# A nanobody against ribosomal protein bS20c

A tyrosine stood on a helix of the target, offering a ring to pack against and a hydroxyl to bond with, in a site otherwise rich in lysines and aliphatic side chains. The target was the small ribosomal subunit protein bS20c from Ochrophyta, and the binder was a nanobody. All structures and binding outcomes described here were computed, not measured.

Target sequence: MANNKSAVKRIKINERNRLVNRTYKGNVKSIIKVYLDNLKTYELSKTDENKNKVDESLKLAYSRIDKATKRNVFHKNKAARKKSQLANYLKMI

Starting nanobody: QVQLVESGGGLVQAGGSLRLSCAASGFTIDDFNSYWYRQAPGKEREWVAAINWLYDETEYADSVKGRFTISRDNAKNTVYLQMNSLKPEDTAVYYCYVSLLREYWGQGTQVTVSA

The predicted pose of the binder on its target:
Amino acid sequence: MANNKSAVKRIKINERNRLVNRTYKGNVKSIIKVYLDNLKTYELSKTDENKNKVDESLKLAYSRIDKATKRNVFHKNKAARKKSQLANYLKMI
Amino acid sequence: QVQLVESGGGLVQAGGSLRLSCAASGFTIDDFNSYWYRQAPGKEREWVAAINWLYDETEYADSVKGRFTISRDNAKNTVYLQMNSLKPEDTAVYYCYVSLLREYWGQGTQVTVSA
């Protein structure tokens, strides 16, 4: 009886953890797409308004990566490398 | 100068293996999603495999699952396609493709699988 309840609890926890991890990964992917789209727009039209959109979406991307790192979706060293790579994309334009 | 150069293609008998390489120059391969595509004569180019830059997750076309493996070696700035249990249907020109901020295609390498 107790072993059955413990096994069922572990299955439910694992399913919840998989869903939470997928959600954090999705949130990071979504904001990065926004940032890259903003970069492409800024490359074509280098206005202050477009630069502000790039800067704002980069800040949000950092925040989402940091939140994912706290949830162990990202390892800390990988998170730092990916944030640096995102900042470097702005230097490419 | 930005370039992707595929190598490792050739003639192999069915059941054999080949490892394709895609060497990047002028940019860092780890900054991009990396893909392999292939095109058989008279057919449209089709997606084969992908490796995601952000999470290193891999995906495969159903026709190659369990037989092909995409990988990346950042130190060599190179993406690989390990092809095992090759079939005549795998005969094609194989292309390396990267995308994210920029998109680049390689020139392709011929793989021919004889019965």

Residues were numbered sequentially along each chain, without an antibody numbering scheme. Each step mutated the best nanobody so far, called the reference, and was compared with it.

Step 1. p.Asp31Glu + p.Leu101Pro. In CDR1, Asp31 had hydrogen-bonded to target Gln85 and Tyr89; in CDR3, Leu101 had packed against target Leu39, Lys40 and Tyr89. The result was a large predicted loss. No reliable binding geometry emerged. Proline may have distorted the loop, although the longer acid could also have contributed.

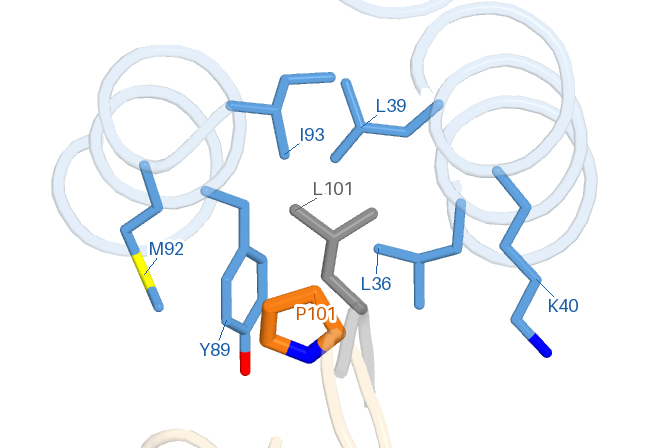
p.Leu101Pro near target Leu39, Lys40 and Tyr89, with the old side chain gray, the new one orange and target residues blue. Each close-up shows one of several predicted models, with close polar atoms joined by dashes; the description keeps to bonds found in a majority of the models.

Step 2. p.Leu54Met + p.Leu100Val. Leu54 in CDR2 had lain against target Val28, Ile32, Phe74 and Lys82, and Leu100 in CDR3 against target Leu36 and Tyr89. The variant ranked far lower, and its placement was uncertain. Both mutations kept hydrophobic character, suggesting that shape or reach also mattered.

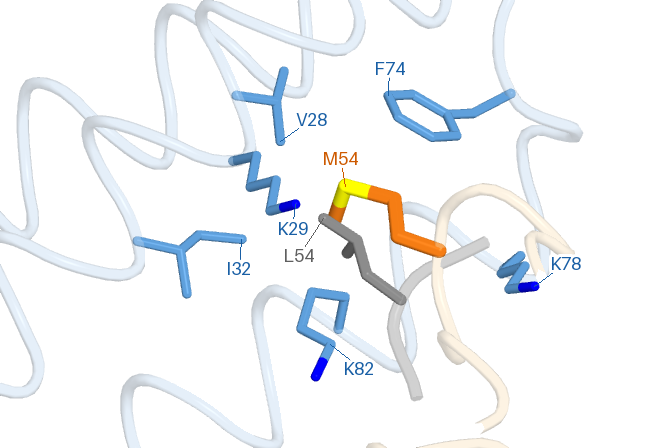
p.Leu54Met with target Val28, Ile32, Phe74 and Lys82.

Step 3. p.Asp56Gln + p.Leu100Tyr. Asp56 in CDR2 had formed a salt bridge with target Lys78, while Leu100 had touched target Leu36 and Tyr89. The pair was predicted to be strongly deleterious. Without a dependable model, the lost charge and the bulky ring both remained possible causes.

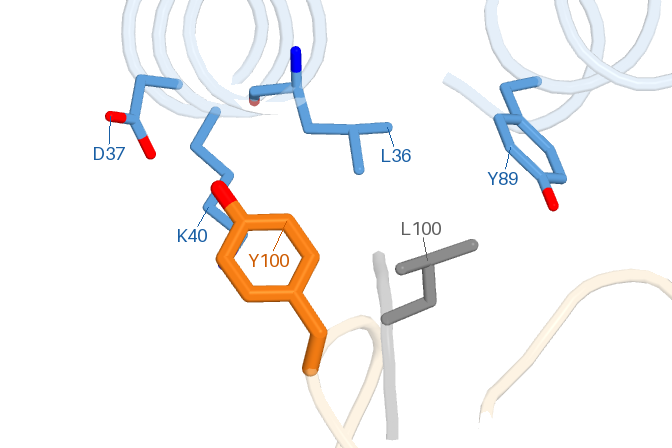
p.Leu100Tyr, overlaid on the reference pose, beside target Leu36 and Tyr89.

Step 4. p.Asp30Val + p.Asp56Thr. Asp30 in CDR1 had paired with target Arg81 and Lys82 and hydrogen-bonded to target Gln85; Asp56 had paired with target Lys78. A much weaker binder was expected, and no convincing complex was found. Removing acids opposite a basic surface probably cost electrostatic attraction.

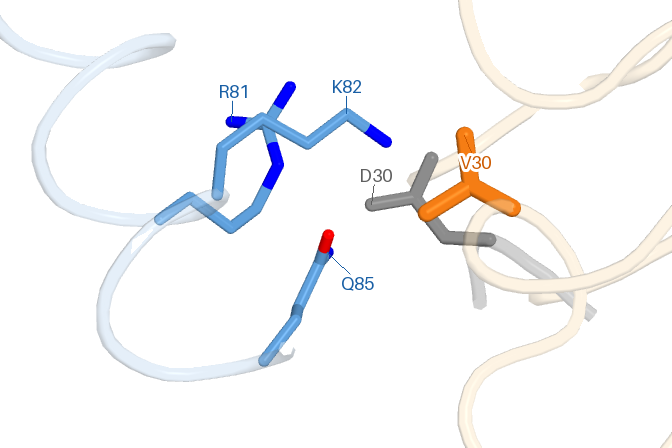
p.Asp30Val facing target Arg81, Lys82 and Gln85.

Step 5. p.Leu100Trp + p.Leu101Gln. These leucines had together covered target Leu36, Leu39, Lys40 and Tyr89. The mutations were predicted to impair binding severely, leaving the pose unresolved. Tryptophan may have been too large, or glutamine too polar, for this greasy patch.

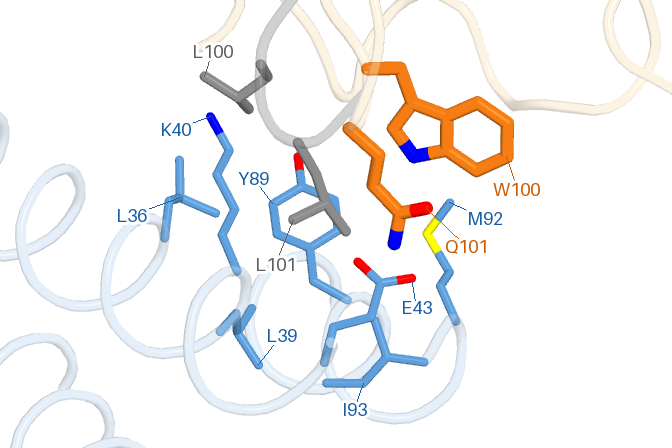
p.Leu100Trp + p.Leu101Gln, overlaid on the reference pose, with target Leu36, Leu39, Lys40 and Tyr89.

Step 6. p.Asp31Asn + p.Arg102Lys. Asp31 had bonded to target Gln85 and Tyr89, and Arg102 in CDR3 had formed a salt bridge with target Glu43. This design ranked far below the reference and could not be placed reliably. The earlier contacts offered no clear explanation, since asparagine can still hydrogen-bond and lysine is still positive.

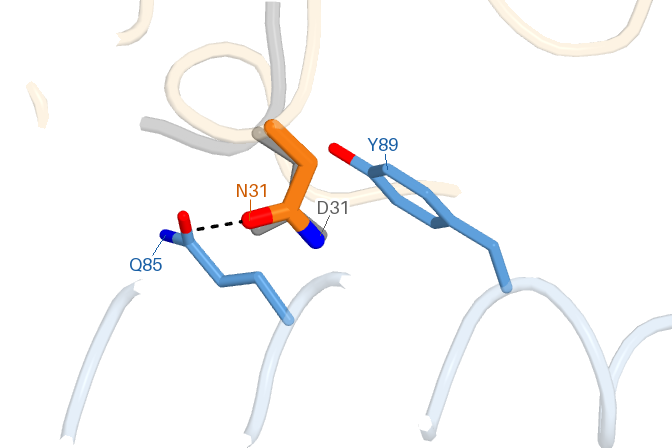
p.Asp31Asn beside target Gln85 and Tyr89.

Step 7. p.Asp30Arg + p.Arg102Leu. Asp30 had engaged target Arg81, Lys82 and Gln85, and Arg102 target Glu43. A large loss was predicted, with no trustworthy pose. Arginine at position 30 would have faced positive charges, making repulsion a plausible cause, though its effect was not isolated.

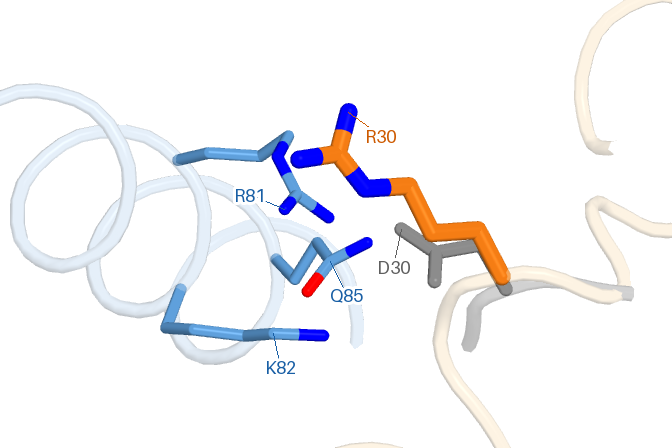
p.Asp30Arg, overlaid on the reference pose, opposite target Arg81, Lys82 and Gln85.

Step 8. p.Leu54Ile + p.Tyr55Phe. Leu54 had packed against target Val28, Ile32, Phe74 and Lys82. Its neighbor Tyr55 had touched target Lys25, Lys29 and Phe74 and hydrogen-bonded to the backbone of that Lys25. The pair gave a predicted gain and became the reference. Ile54 gave up target Val28 but kept its other partners, including a backbone hydrogen bond to target Lys78. Phe55 lost the hydrogen bond and added packing with target Val28 and Val73. A ring without a hydroxyl may have settled better among these nonpolar groups, though the two mutations were not tested separately.

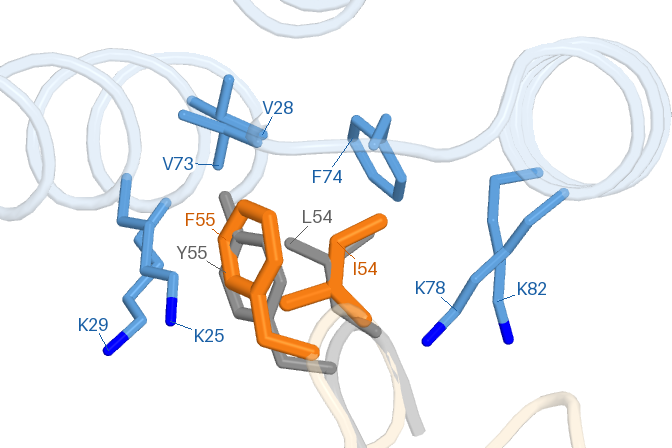
p.Leu54Ile + p.Tyr55Phe among target Lys25, Val28, Val73, Phe74 and Lys82.

Step 9. p.Asp56Gly + p.Leu100Phe. Asp56 had bridged to target Lys78, and Leu100 had rested on target Leu36 and Tyr89. The variant was expected to bind much more weakly. Phe100 kept the same partners, whereas Gly56 made no persistent contact. This pointed to the missing salt bridge, without excluding a poor fit of the ring.

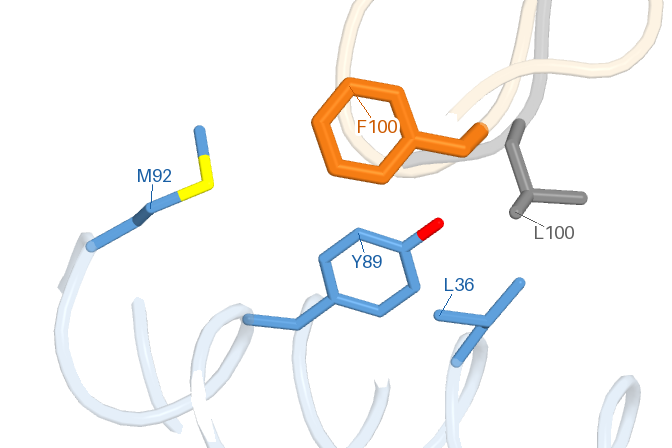
p.Leu100Phe with target Leu36, Tyr89 and Met92.

Step 10. p.Glu57Trp + p.Arg102Tyr. Glu57 in CDR2 had formed salt bridges with target Lys25 and Lys29, and Arg102 with target Glu43. The ranking fell steeply, and the complex was poorly defined. Neutral rings could not reproduce those ion pairs, and their bulk may have added to the cost.

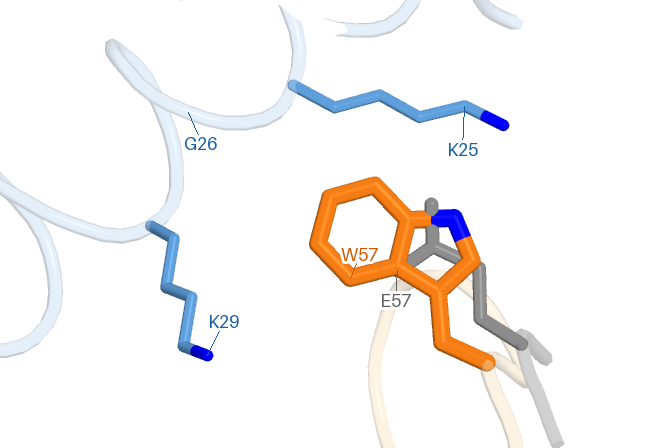
p.Glu57Trp near target Lys25 and Lys29.

Step 11. p.Asp31Ser + p.Arg102Met. Asp31 had hydrogen-bonded to target Gln85 and, through the backbone, to target Tyr89; Arg102 had paired with target Glu43. The mutations were predicted to be beneficial and were carried forward. Ser31 preserved the hydrogen bonding and packed against target Tyr89. Met102 lost the salt bridge but touched target Met92, as the binder's Leu101 now did too. A compact polar group apparently sufficed at position 31, and the added packing may have offset the lost ion pair.

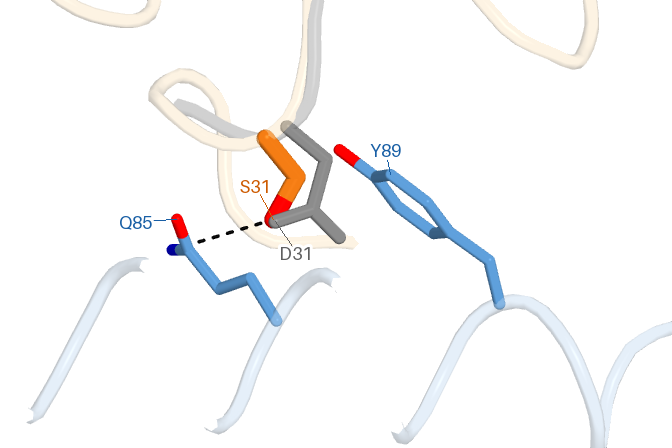
p.Asp31Ser beside target Gln85 and Tyr89.

Step 12. p.Asp56Ala + p.Glu57Gly. These acids had paired with target Lys78 and with target Lys25 and Lys29, respectively. Their replacement brought a large predicted loss and no credible pose. CDR2 had probably lost its charge match to the lysines, and glycine may also have loosened the loop.

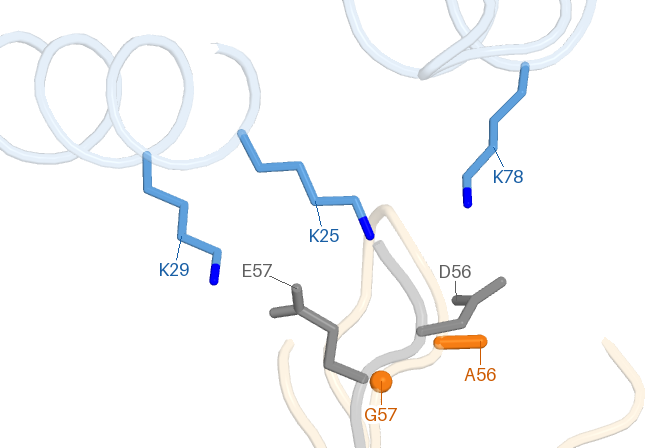
p.Asp56Ala + p.Glu57Gly, overlaid on the reference pose, with target Lys25, Lys29 and Lys78.

Step 13. p.Asp30Gln + p.Asp56Tyr. Asp30 had bonded to target Arg81, Lys82 and Gln85, and Asp56 to target Lys78. Binding was predicted to be greatly impaired, and the orientation was uncertain. Both new residues could form hydrogen bonds, so polarity without negative charge seemed insufficient at one or both positions.

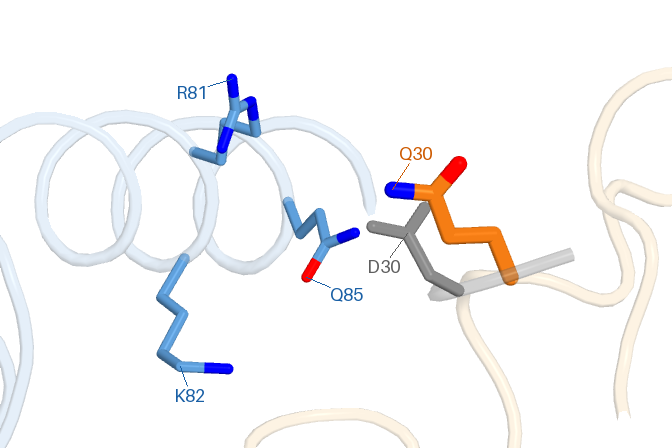
p.Asp30Gln facing target Arg81, Lys82 and Gln85.

Step 14. p.Ser31Asp + p.Phe55Tyr. Ser31 had bonded to target Gln85 and Tyr89, while Phe55 had packed against target Lys25, Val28, Lys29, Val73 and Phe74. The variant ranked far lower, with no reliable placement. Both incoming residues had been accommodated in the starting nanobody, so their effect may have depended on the accompanying Ile54 and Met102.

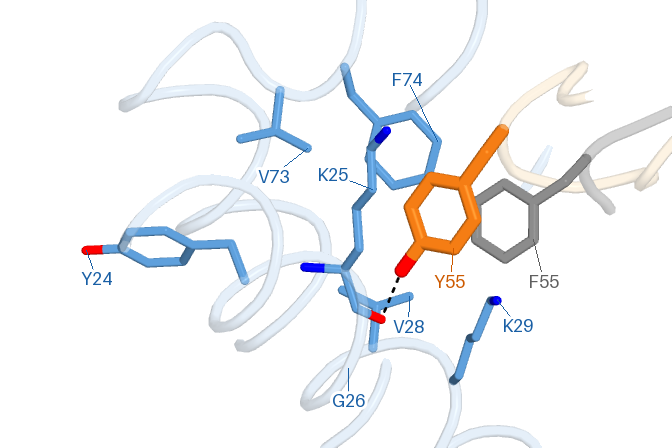
p.Phe55Tyr among target Lys25, Val28, Lys29, Val73 and Phe74.

Step 15. p.Ser31Thr + p.Ile54Phe. Ser31 had hydrogen-bonded to target Gln85 and Tyr89, and Ile54 had packed against target Ile32, Phe74 and Lys82. A weaker binder was expected. Thr31 still touched target Gln85 but no longer bonded to it, while Phe54 additionally reached target Val28 and Ile65. Elsewhere, the binder's Phe55 lost target Val73, and its Leu101 lost target Met92. The larger side chains may have shifted the nanobody, gaining local packing at the expense of the wider fit.

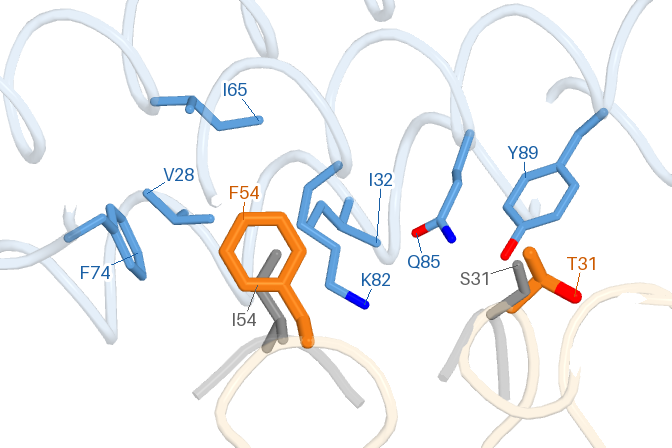
p.Ser31Thr + p.Ile54Phe with target Val28, Ile32, Ile65, Phe74, Gln85 and Tyr89.

Step 16. p.Trp53Glu + p.Phe55Glu. Trp53 in CDR2 had packed against target Ile32, Lys82 and Leu86, and Phe55 against the patch around target Val28 and Phe74. The pair was predicted to be highly deleterious, and no dependable complex resulted. Despite the nearby lysines, carboxylates were probably poor substitutes for rings covering nonpolar surface.

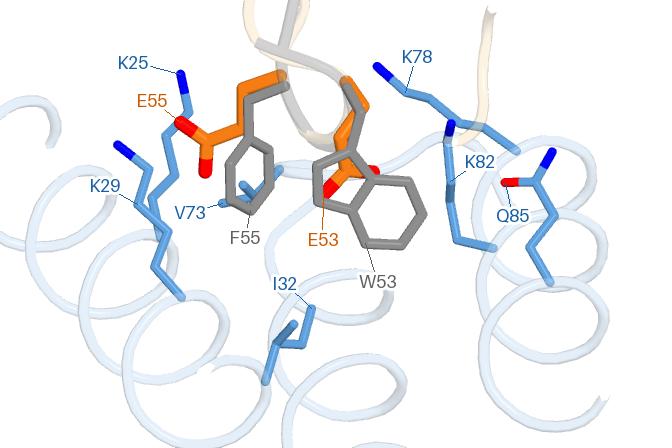
p.Trp53Glu + p.Phe55Glu, overlaid on the reference pose, near target Lys25, Ile32, Val73 and Lys82.

Step 17. p.Leu100Ile + p.Met102Arg. Leu100 had touched target Leu36 and Tyr89, and Met102 target Met92. This design ranked higher and became the reference. Ile100 kept the same partners. Arg102 restored the salt bridge to target Glu43, packed against target Met92 and hydrogen-bonded to its backbone. Arginine thus seemed to combine methionine's packing with polar bonds, although isoleucine's share of the predicted gain was unknown.

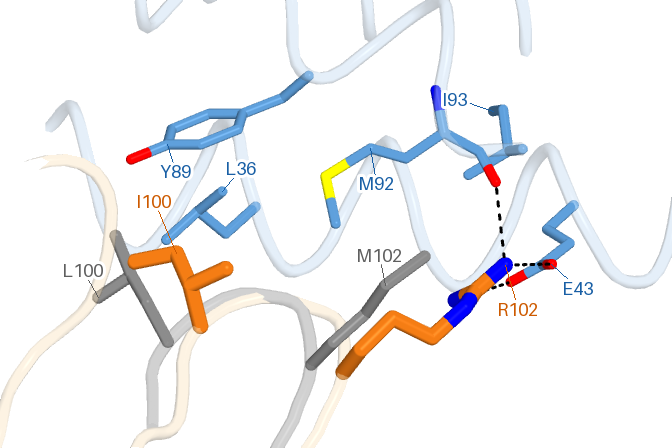
p.Leu100Ile + p.Met102Arg with target Leu36, Glu43, Tyr89 and Met92.

Step 18. p.Phe55Trp + p.Asp56Asn. Phe55 had lain against target Lys25, Val28, Lys29, Val73 and Phe74, and Asp56 had paired with target Lys78. The predicted loss was large and the pose unresolved. Asparagine kept aspartate's shape without its charge, while tryptophan may have crowded the site; either could have been responsible.

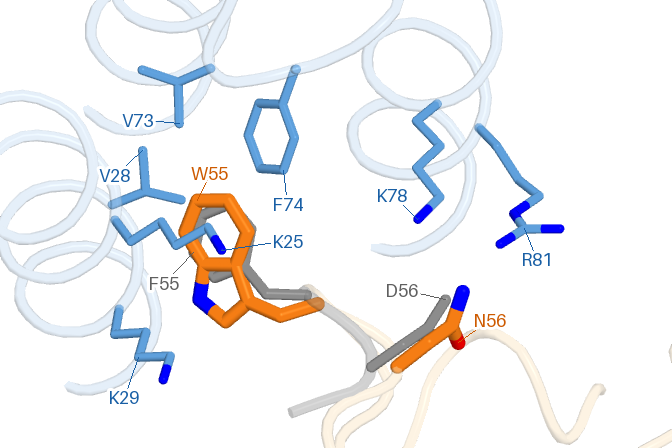
p.Phe55Trp + p.Asp56Asn near target Val28, Val73, Phe74 and Lys78.

Step 19. p.Phe55Leu + p.Ile100Thr. Phe55 had covered the patch around target Val73 and Phe74, and Ile100 had packed against target Leu36 and Tyr89. The variant ranked far below the reference and lacked a convincing pose. The smaller side chains probably left nonpolar surface uncovered, and threonine also introduced a hydroxyl there.

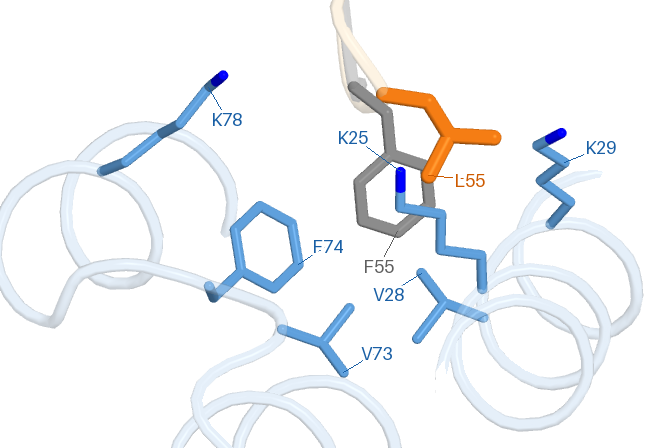
p.Phe55Leu, overlaid on the reference pose, with target Val28, Val73 and Phe74.

The best design was that of step 17, which ranked far above the start and had a confidently modelled interface. Its net mutations were p.Asp31Ser + p.Leu54Ile + p.Tyr55Phe + p.Leu100Ile, since position 102 had returned to arginine.

Final nanobody: QVQLVESGGGLVQAGGSLRLSCAASGFTIDSFNSYWYRQAPGKEREWVAAINWIFDETEYADSVKGRFTISRDNAKNTVYLQMNSLKPEDTAVYYCYVSILREYWGQGTQVTVSA

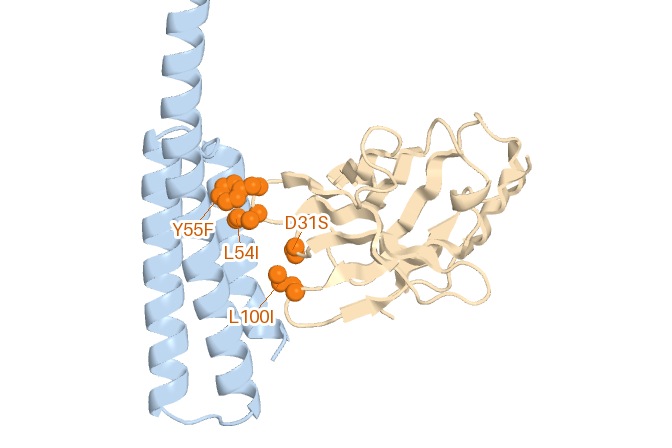
The final complex, with the target pale blue, the binder pale orange and side chains differing from the start as orange spheres.

The predictions favored a binder with fitted nonpolar side chains flanked by complementary charges. Trp53, Ile54 and Phe55 covered the target surface formed by Val28, Ile32, Val73, Phe74 and Leu86, while Ile100 and Leu101 covered that formed by Leu36, Leu39 and Tyr89. A small serine at binder position 31 suited target Gln85 and Tyr89. Acids were favored at binder positions 30, 56 and 57, facing target Arg81 and Lys82, Lys78, and Lys25 and Lys29, respectively. Arginine at 102 reached target Glu43 and Met92, although methionine was also tolerated.

Because mutations came in pairs, the preferences at single positions remained inferences. The predictions argued against removing any of those acids, putting charge in place of the CDR2 rings, placing aromatic or smaller residues at 100, or placing proline or glutamine at 101.